The binder covers a patch of helices and loops, rich in arginine and lysine, on arsenate reductase from a Rhodospirillaceae bacterium. All structures and binding outcomes here come from computation, not from laboratory measurement.

Target sequence: MIYMYGLKNCDSCRKAIKWLSTESIPLMFHDFSTQGLDPKKLDGWLIKTDWNVLLNRRSMTWRKIQDLKKQDLNKARARDLMLAHFNLIKRPVFEIQKKVLIGATLDIFNMIEKLNRR

Starting binder, 92 residues: MSRKEQVKAAVERLLADFRRRMRAIPDPNDEAARLAVTNRFKAAIKRAFREILGPALFSADDQETLDEFLNDFRGSEEDIRVLRTFVDDFLQ

In silico complex, binder last:
Amino acid sequence: MIYMYGLKNCDSCRKAIKWLSTESIPLMFHDFSTQGLDPKKLDGWLIKTDWNVLLNRRSMTWRKIQDLKKQDLNKARARDLMLAHFNLIKRPVFEIQKKVLIGATLDIFNMIEKLNRR
Amino acid sequence: MSRKEQVKAAVERLLADFRRRMRAIPDPNDEAARLAVTNRFKAAIKRAFREILGPALFSADDQETLDEFLNDFRGSEEDIRVLRTFVDDFLQ
Repeated sequence: MIYMYGLKNCDSCRKAIKWLSTESIPLMFHDFSTQGLDPKKLDGWLIKTDWNVLLNRRSMTWRKIQDLKKQDLNKARARDLMLAHFNLIKRPVFEIQKKVLIGATLDIFNMIEKLNRR
Repeated sequence: MSRKEQVKAAVERLLADFRRRMRAIPDPNDEAARLAVTNRFKAAIKRAFREILGPALFSADDQETLDEFLNDFRGSEEDIRVLRTFVDDFLQ
């Protein structure tokens, strides 16, 4: 079973949903805006991946955050920002076979296909 | 007109079209209609950057940056102000 976390209306999530549908790969989708973000889930992702990878500093939401709040980042501060503003989490986040994969790139797509065939 | 000035002019034309289409939605609470107008705008912005600047001035990393920035765009007045600042910074 593949779990996908993100925002249904964001472009990268729509791209990933289209790709999974084209490949006939079933998924369970969690939309942060309607279902919230469980801190335990975020903590699990931060154990399995680098907070720098998960935090989307290219986002419009990031530009809206005060510069003071973005100084001297570390894992704990990045976690607090992502809990306060789930739009800062890079999307989509995939959970498949105890792995966490981030993004809708060709490399991620190929890895999901490989894992899904098992 | 420079390609950078062409992009800025295109962004302003696209913002005007976006605002017009948003105002034309019969039911302002129609989330699907608002999403469709917003997605049309975001696609048009991405196309304008790519086509006007071309590969010499618009790299794959630039495309990724624009994509990740626009993911959060919902069309509020604050979003529009932040978009204009982003465009100015990007074309610097």

The binder meets this surface mainly through helices 2, 3 and 4. Every change is made in the binder, and each variant is compared with the parent, the best design up to that point.

What's the verdict on Glu68→Lys + Asp72→Lys + Phe73→Tyr? Very unfavourable: predicted binding is far weaker, with no reliable docked structure. In the parent, Glu68 on helix 3 rests against target Arg58, Asp72 forms a salt bridge with target Arg91, and Phe73, in the following loop, lies on target Met60. Swapping two acids for lysines probably repels this basic surface, although the tyrosine may contribute.

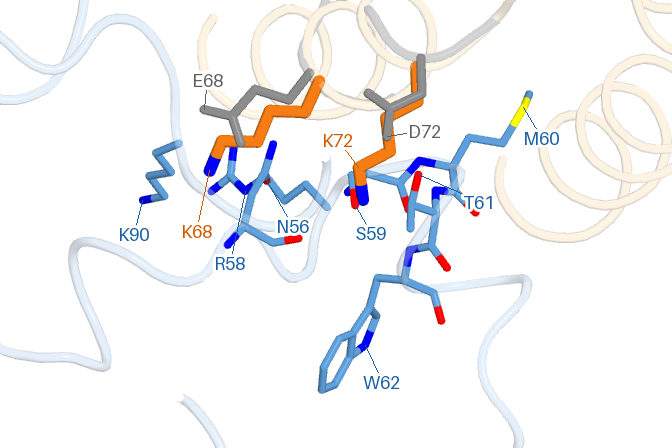
Asp72→Lys and Glu68→Lys laid onto the parent's pose near target Arg58, Thr61 and Lys90, with old side chains gray, new ones orange and target residues blue. Only one of the repeated predictions is pictured each time, with dashes for its possible hydrogen bonds; some don't hold up in repeat predictions, and the text doesn't count them.

Is Asp72→Ile + Phe73→Leu + Val82→Asp a gain-of-affinity combination? No, predicted affinity drops steeply, and the binder cannot be placed with confidence. Isoleucine cannot reproduce Asp72's salt bridge or its hydrogen bonds to target Thr61. Leucine offers target Met60 less surface, while aspartate puts a charge where Val82, on helix 4, nestles against target Met60, Arg63 and Lys64. Any of these could be responsible.

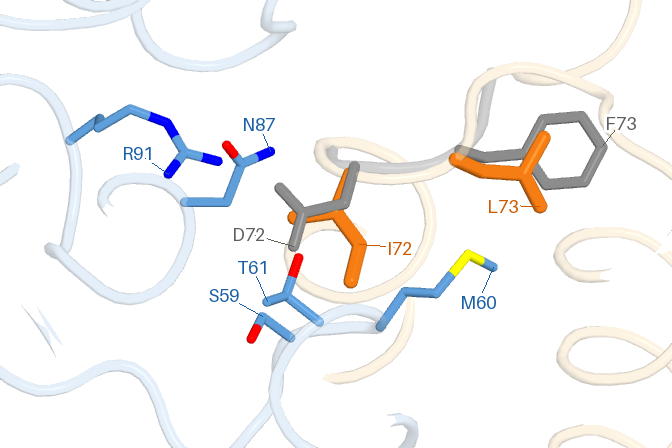
Asp72→Ile and Phe73→Leu superposed on the parent's pose, with target Met60, Thr61, Asn87 and Arg91.

Is Asn39→Met + Glu64→Ala + Asp89→Pro deleterious to binding? Yes, it is predicted to be deleterious. Two salt bridges disappear, from Glu64 on helix 3 to target Arg58 and from Asp89 on helix 4 to target Arg63, and proline may also disturb the helix. On helix 2, Asn39 only grazes the target, and methionine finds no lasting contact. The lost charge pairs are the likeliest cause.

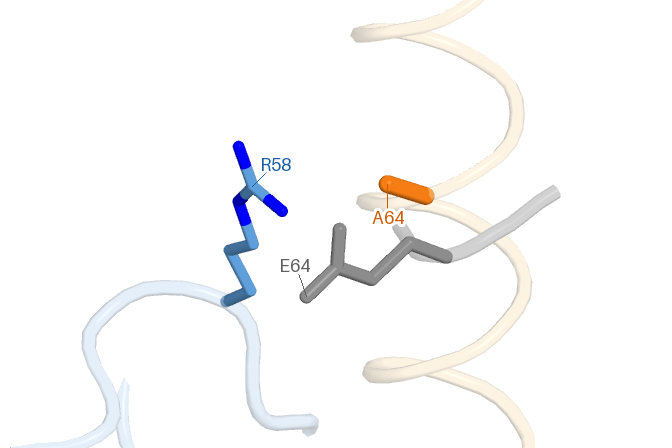
Glu64→Ala beside target Arg58.

Should Lys46→Arg + Thr85→Asp + Phe86→Leu be considered a gain-of-binding variant? Yes, it gains binding in the model and becomes the parent. On helix 4, Leu86 rests on target Arg63 as phenylalanine did, and Asp85, though still peripheral, adds a suitable charge nearby. Position 46 on helix 2 loses its salt bridge to target Asp11. Elsewhere, binder Glu68 pairs with target Lys90 and Asn71 gains a backbone hydrogen bond to target Asp11, while Asp72 releases target Thr61. No single change can take the credit.

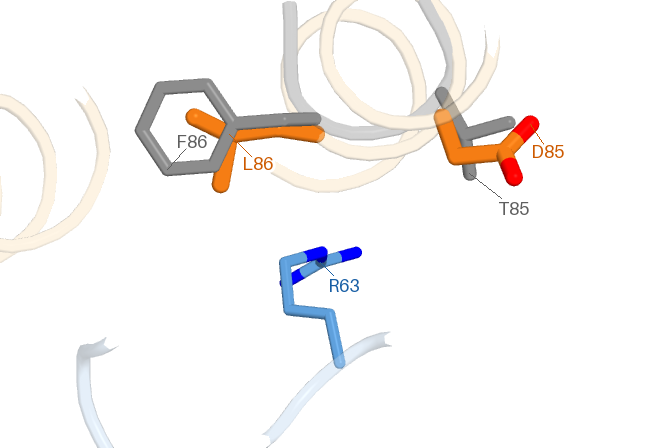
Phe86→Leu and Thr85→Asp beside target Arg63.

Predict the outcome of Val82→Ile on complex formation. It is predicted to be strongly disfavoured. Isoleucine touches the same target residues as valine, Met60, Arg63 and Lys64, but binder Glu68 loses its salt bridge to target Lys90. The contacts hardly explain so large a loss; perhaps the extra carbon crowds a snug site.

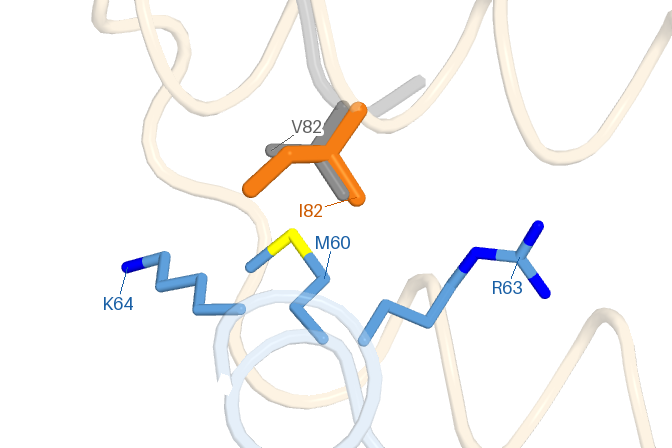
Val82→Ile among target Met60, Arg63 and Lys64.

What's the verdict on Leu57→Gly? Neutral: computed binding is about the same, and the parent stays. Neither residue at this loop position keeps contact with the target, which probably explains why the side chain is dispensable.

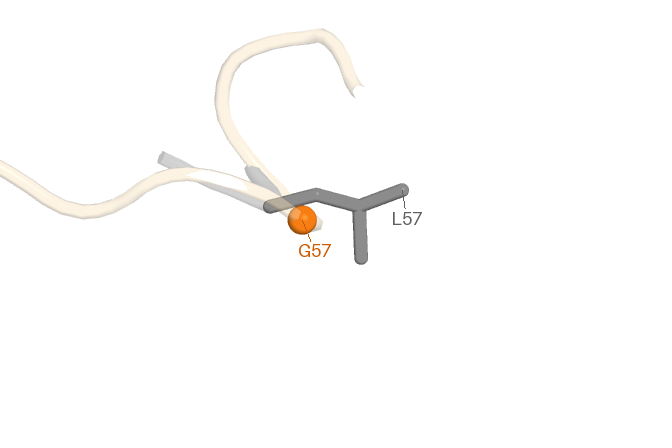
Leu57→Gly, with no target residue near enough to draw.

Is Leu70→Phe a gain-of-affinity substitution? Yes, predicted affinity improves, and Phe70 is carried forward. Both side chains merely brush target Asp11, so direct contact does not account for the gain. The larger ring may brace helix 3 within the binder, steadying the neighbours that do engage the target.

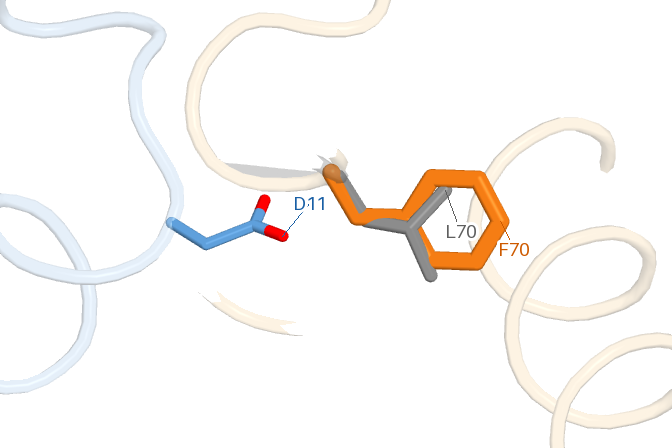
Leu70→Phe near target Asp11.

Is Phe41→Leu deleterious to binding? No, it is predicted to be roughly neutral, and is not kept. This helix 2 position has no lasting target contact either way, and a smaller hydrophobic residue appears to serve as well.

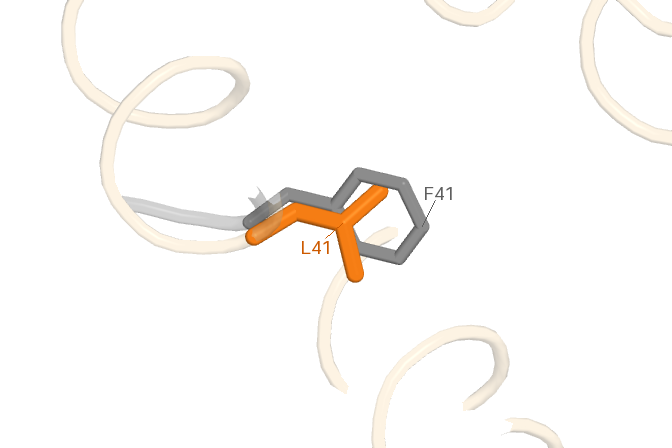
Phe41→Leu, with no target residue in drawing range.

Should Phe70→Gly be considered a gain-of-binding variant? No, it loses a great deal of predicted binding. Position 70 still only skims target Asp11, but neighbouring binder Asn71 loses its backbone-to-backbone hydrogen bond with that residue. Glycine removes bulk and favours helices poorly, so the order of phenylalanine, then leucine, then glycine suggests a supporting role.

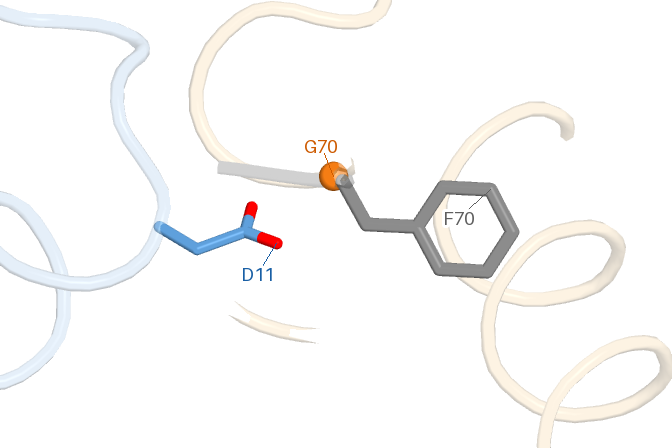
Phe70→Gly near target Asp11.

Predict the outcome of Leu35→Asn + Leu57→Gly on complex formation. It is predicted to be essentially unaffected, so the parent stands. Leu35 on helix 2 leans on target Arg14, whereas asparagine scarcely reaches it, and position 57 again stays clear of the target. The contact with Arg14 seems to count for little.

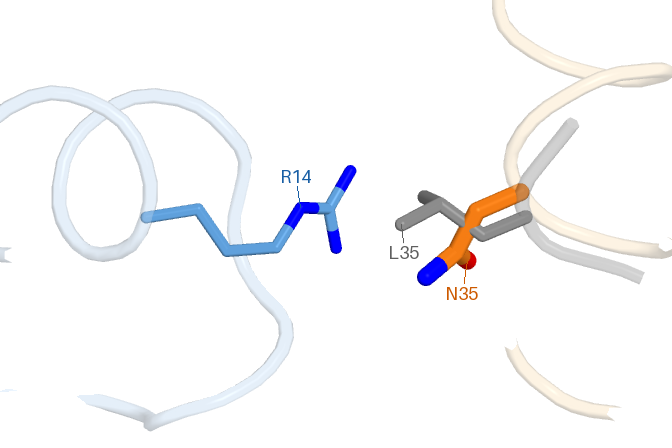
Leu35→Asn beside target Arg14.

What's the verdict on Phe70→Leu + Leu86→Phe? Unfavourable, with weaker predicted binding. Both positions return to their starting residues, still grazing target Asp11 and resting on target Arg63, respectively. Binder Arg46 gains a salt bridge to target Asp11, but that does not compensate. Losing Phe70 could alone explain the decline, so the preference at 86 remains unsettled.

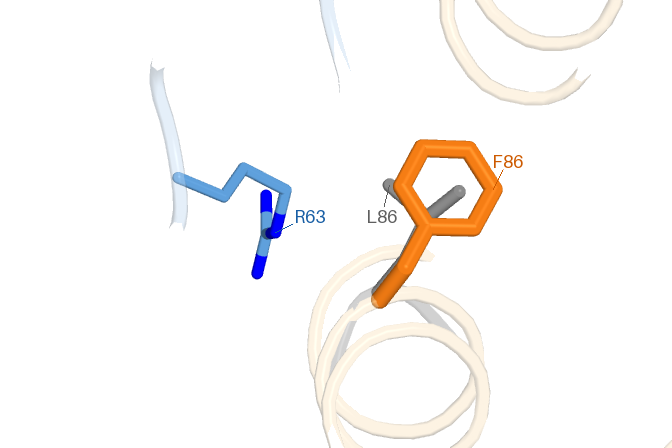
Leu86→Phe against target Arg63.

Is Thr38→Val a gain-of-affinity substitution? No, predicted affinity is about unchanged, and threonine stays. Replacing a hydroxyl with a methyl preserves the shape at a helix 2 position that makes no sustained contact with the target.

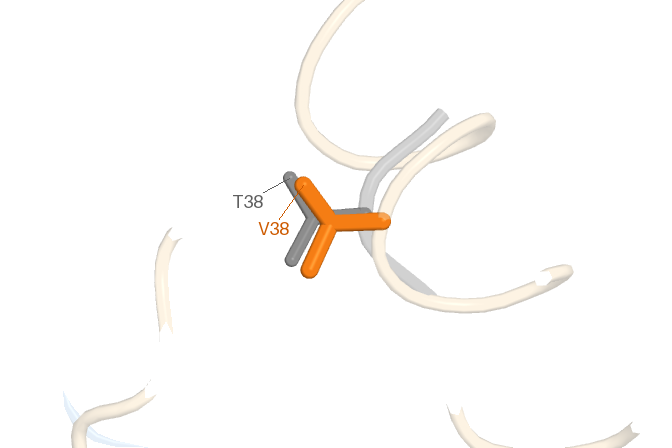
Thr38→Val, with no target residue close enough to show.

Is Asn71→Ile + Asp72→Asn + Glu78→Thr deleterious to binding? Yes, severely so in the prediction, which yields no trustworthy complex. In the parent, Asn71 on helix 3 lies against target Cys10 and hydrogen-bonds to target Asp11 and Ser12, a network that isoleucine's side chain cannot join. Asparagine at 72 lacks the charge to pair with target Arg91, and threonine shortens the helix 4 residue resting on target Lys64. Their individual shares are unknown.

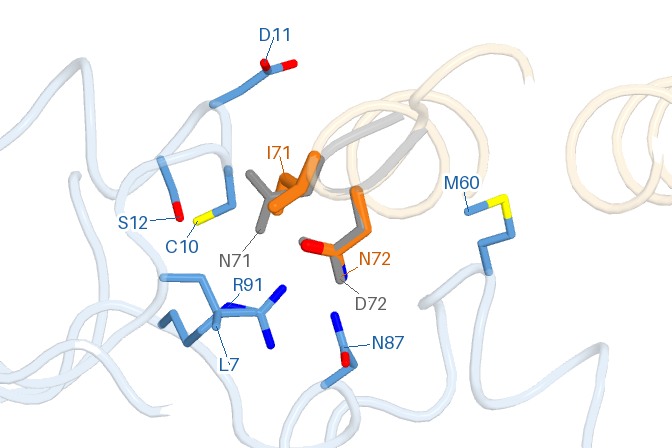
Asn71→Ile and Asp72→Asn laid onto the parent's pose, with target Cys10, Asp11, Ser12, Asn87 and Arg91.

Should Asn39→Leu + Glu78→Trp be considered a gain-of-binding variant? Yes, it is expected to gain binding, and it becomes the parent. Like glutamate, Trp78 lies against target Lys64, but its broad ring may better suit the lysine's hydrocarbon stem and positive tip. Leu39 only brushes target Asp11 and Arg14, and binder Asn71 gives up one hydrogen bond to the Asp11 backbone. Tryptophan is a plausible contributor, but neither change is tested alone.

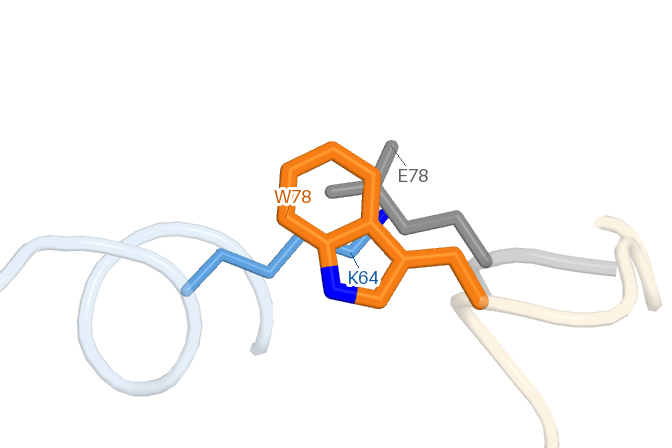
Glu78→Trp against target Lys64.

Predict the outcome of Lys42→Tyr on complex formation. It is predicted to be heavily disfavoured. Lys42 on helix 2 forms a salt bridge with target Asp11, which the uncharged tyrosine hardly reaches. Other contacts rearrange too: binder Glu64 loses its pairing with target Lys90, and binder Asp67 ends up near the like-charged Asp11. The lysine's salt bridge apparently outweighs its own proximity to target Arg14.

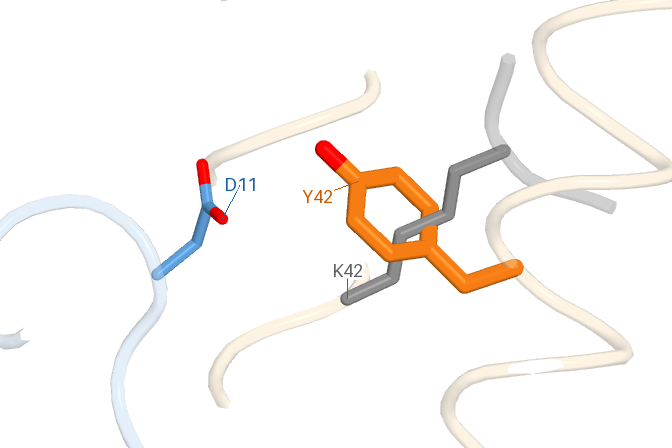
Lys42→Tyr beside target Asp11.

What's the verdict on Phe69→Leu + Phe73→Ser + Asp79→Glu? Highly unfavourable in the model, with no dependable binding arrangement. All three original residues touch target Met60; Phe69 on helix 3 also meets target Arg63, and Asp79 on helix 4 pairs with target Lys64. Removing both rings probably strips the methionine of its hydrophobic cover, though the longer acid may also fit poorly.

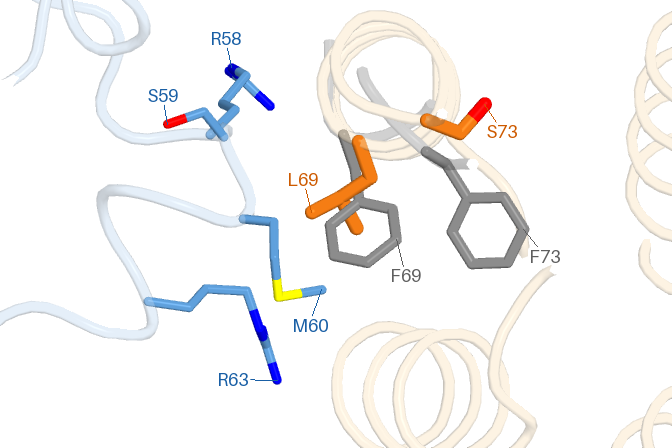
Phe69→Leu and Phe73→Ser superposed on the parent's pose near target Met60 and Arg63.

Is Asp89→Leu a gain-of-affinity substitution? No, it reduces predicted affinity. The salt bridge to target Arg63 gives way to a glancing contact, and binder Glu68's new pairing with target Lys90 does not make up for it. Together with the earlier proline variant, this suggests that position 89 benefits from negative charge.

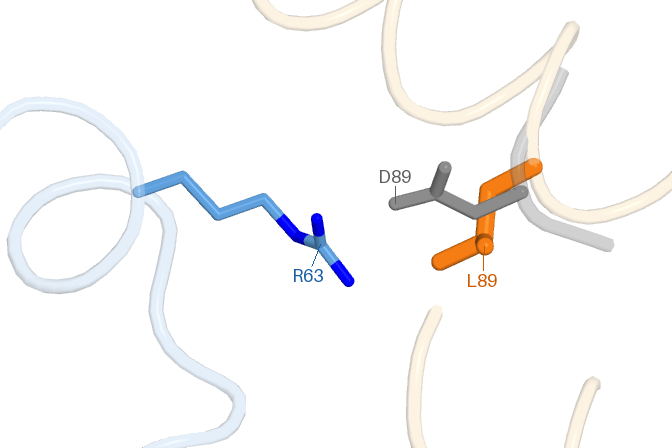
Asp89→Leu beside target Arg63.

Is Asp72→Tyr deleterious to binding? Yes, the predicted loss is large, and no convincing placement emerges. Asp72 hydrogen-bonds to target Asn87 and pairs with target Arg91, whereas tyrosine is uncharged and much bulkier. This lone change suggests that losing the aspartate could suffice to explain the earlier losses involving lysine, isoleucine and asparagine here.

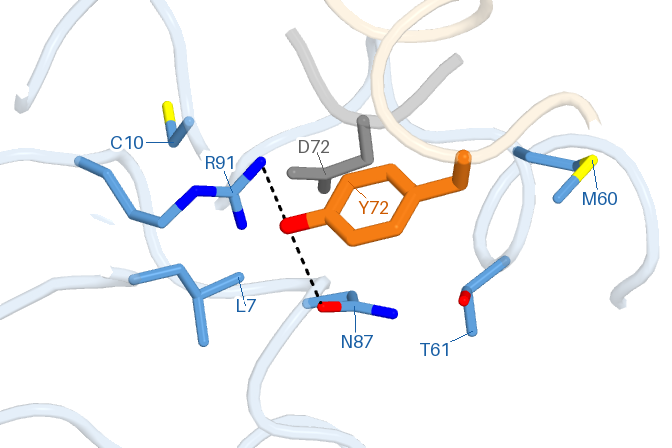
Asp72→Tyr laid onto the parent's pose, with target Met60, Thr61, Asn87 and Arg91.

Should Phe69→Asp + Arg74→Thr be considered a gain-of-binding variant? No, predicted binding falls sharply, leaving the docking uncertain. Aspartate replaces a ring that covers target Met60 and Arg63, and would probably be costly to bury there. Threonine is likely too short to mimic Arg74, which reaches from the loop to hydrogen-bond with the backbone of target Asn9. The two effects cannot be separated.

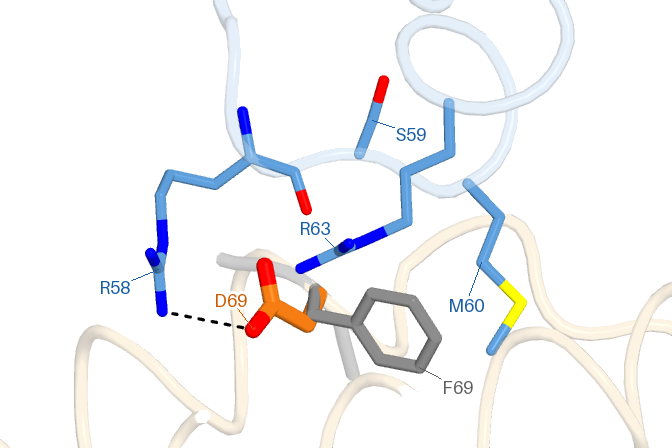
Phe69→Asp superposed on the parent's pose near target Met60 and Arg63.

The best design carries Asn39→Leu + Lys46→Arg + Leu70→Phe + Glu78→Trp + Thr85→Asp + Phe86→Leu. Its modelled interface is confident, and it is predicted to bind far better than the starting binder.

Final sequence: MSRKEQVKAAVERLLADFRRRMRAIPDPNDEAARLAVTLRFKAAIRRAFREILGPALFSADDQETLDEFFNDFRGSEWDIRVLRDLVDDFLQ

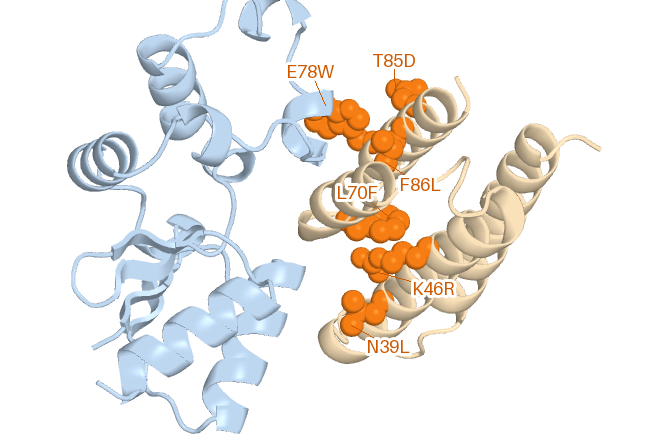
The final complex, with the target pale blue, the binder pale orange and side chains that differ from the start as orange spheres.

For this target, the predictions favour well-placed charge pairs around a hydrophobic centre. The clearest cases are binder Asp72 with target Arg91, Lys42 with target Asp11, and Asp89 with target Arg63. Binder Asp61, Glu64, Glu68 and Asp79 add further acids facing the basic surface, while Asn71 hydrogen-bonds to target Ser12, though none of these is tested alone.

The predictions also favour small Val82 beside target Arg63 and Lys64, and bulky Phe70, probably as internal support. Combined changes point to aromatic rings at 69 and 73 over target Met60, and perhaps at 78 against target Lys64. Binder positions 35, 38, 41 and 57 tolerate the changes tried. The modelled results argue against replacing Asp72, removing the charge at 42 or 89, enlarging Val82, putting glycine at 70, or turning lysines toward the target's basic patch.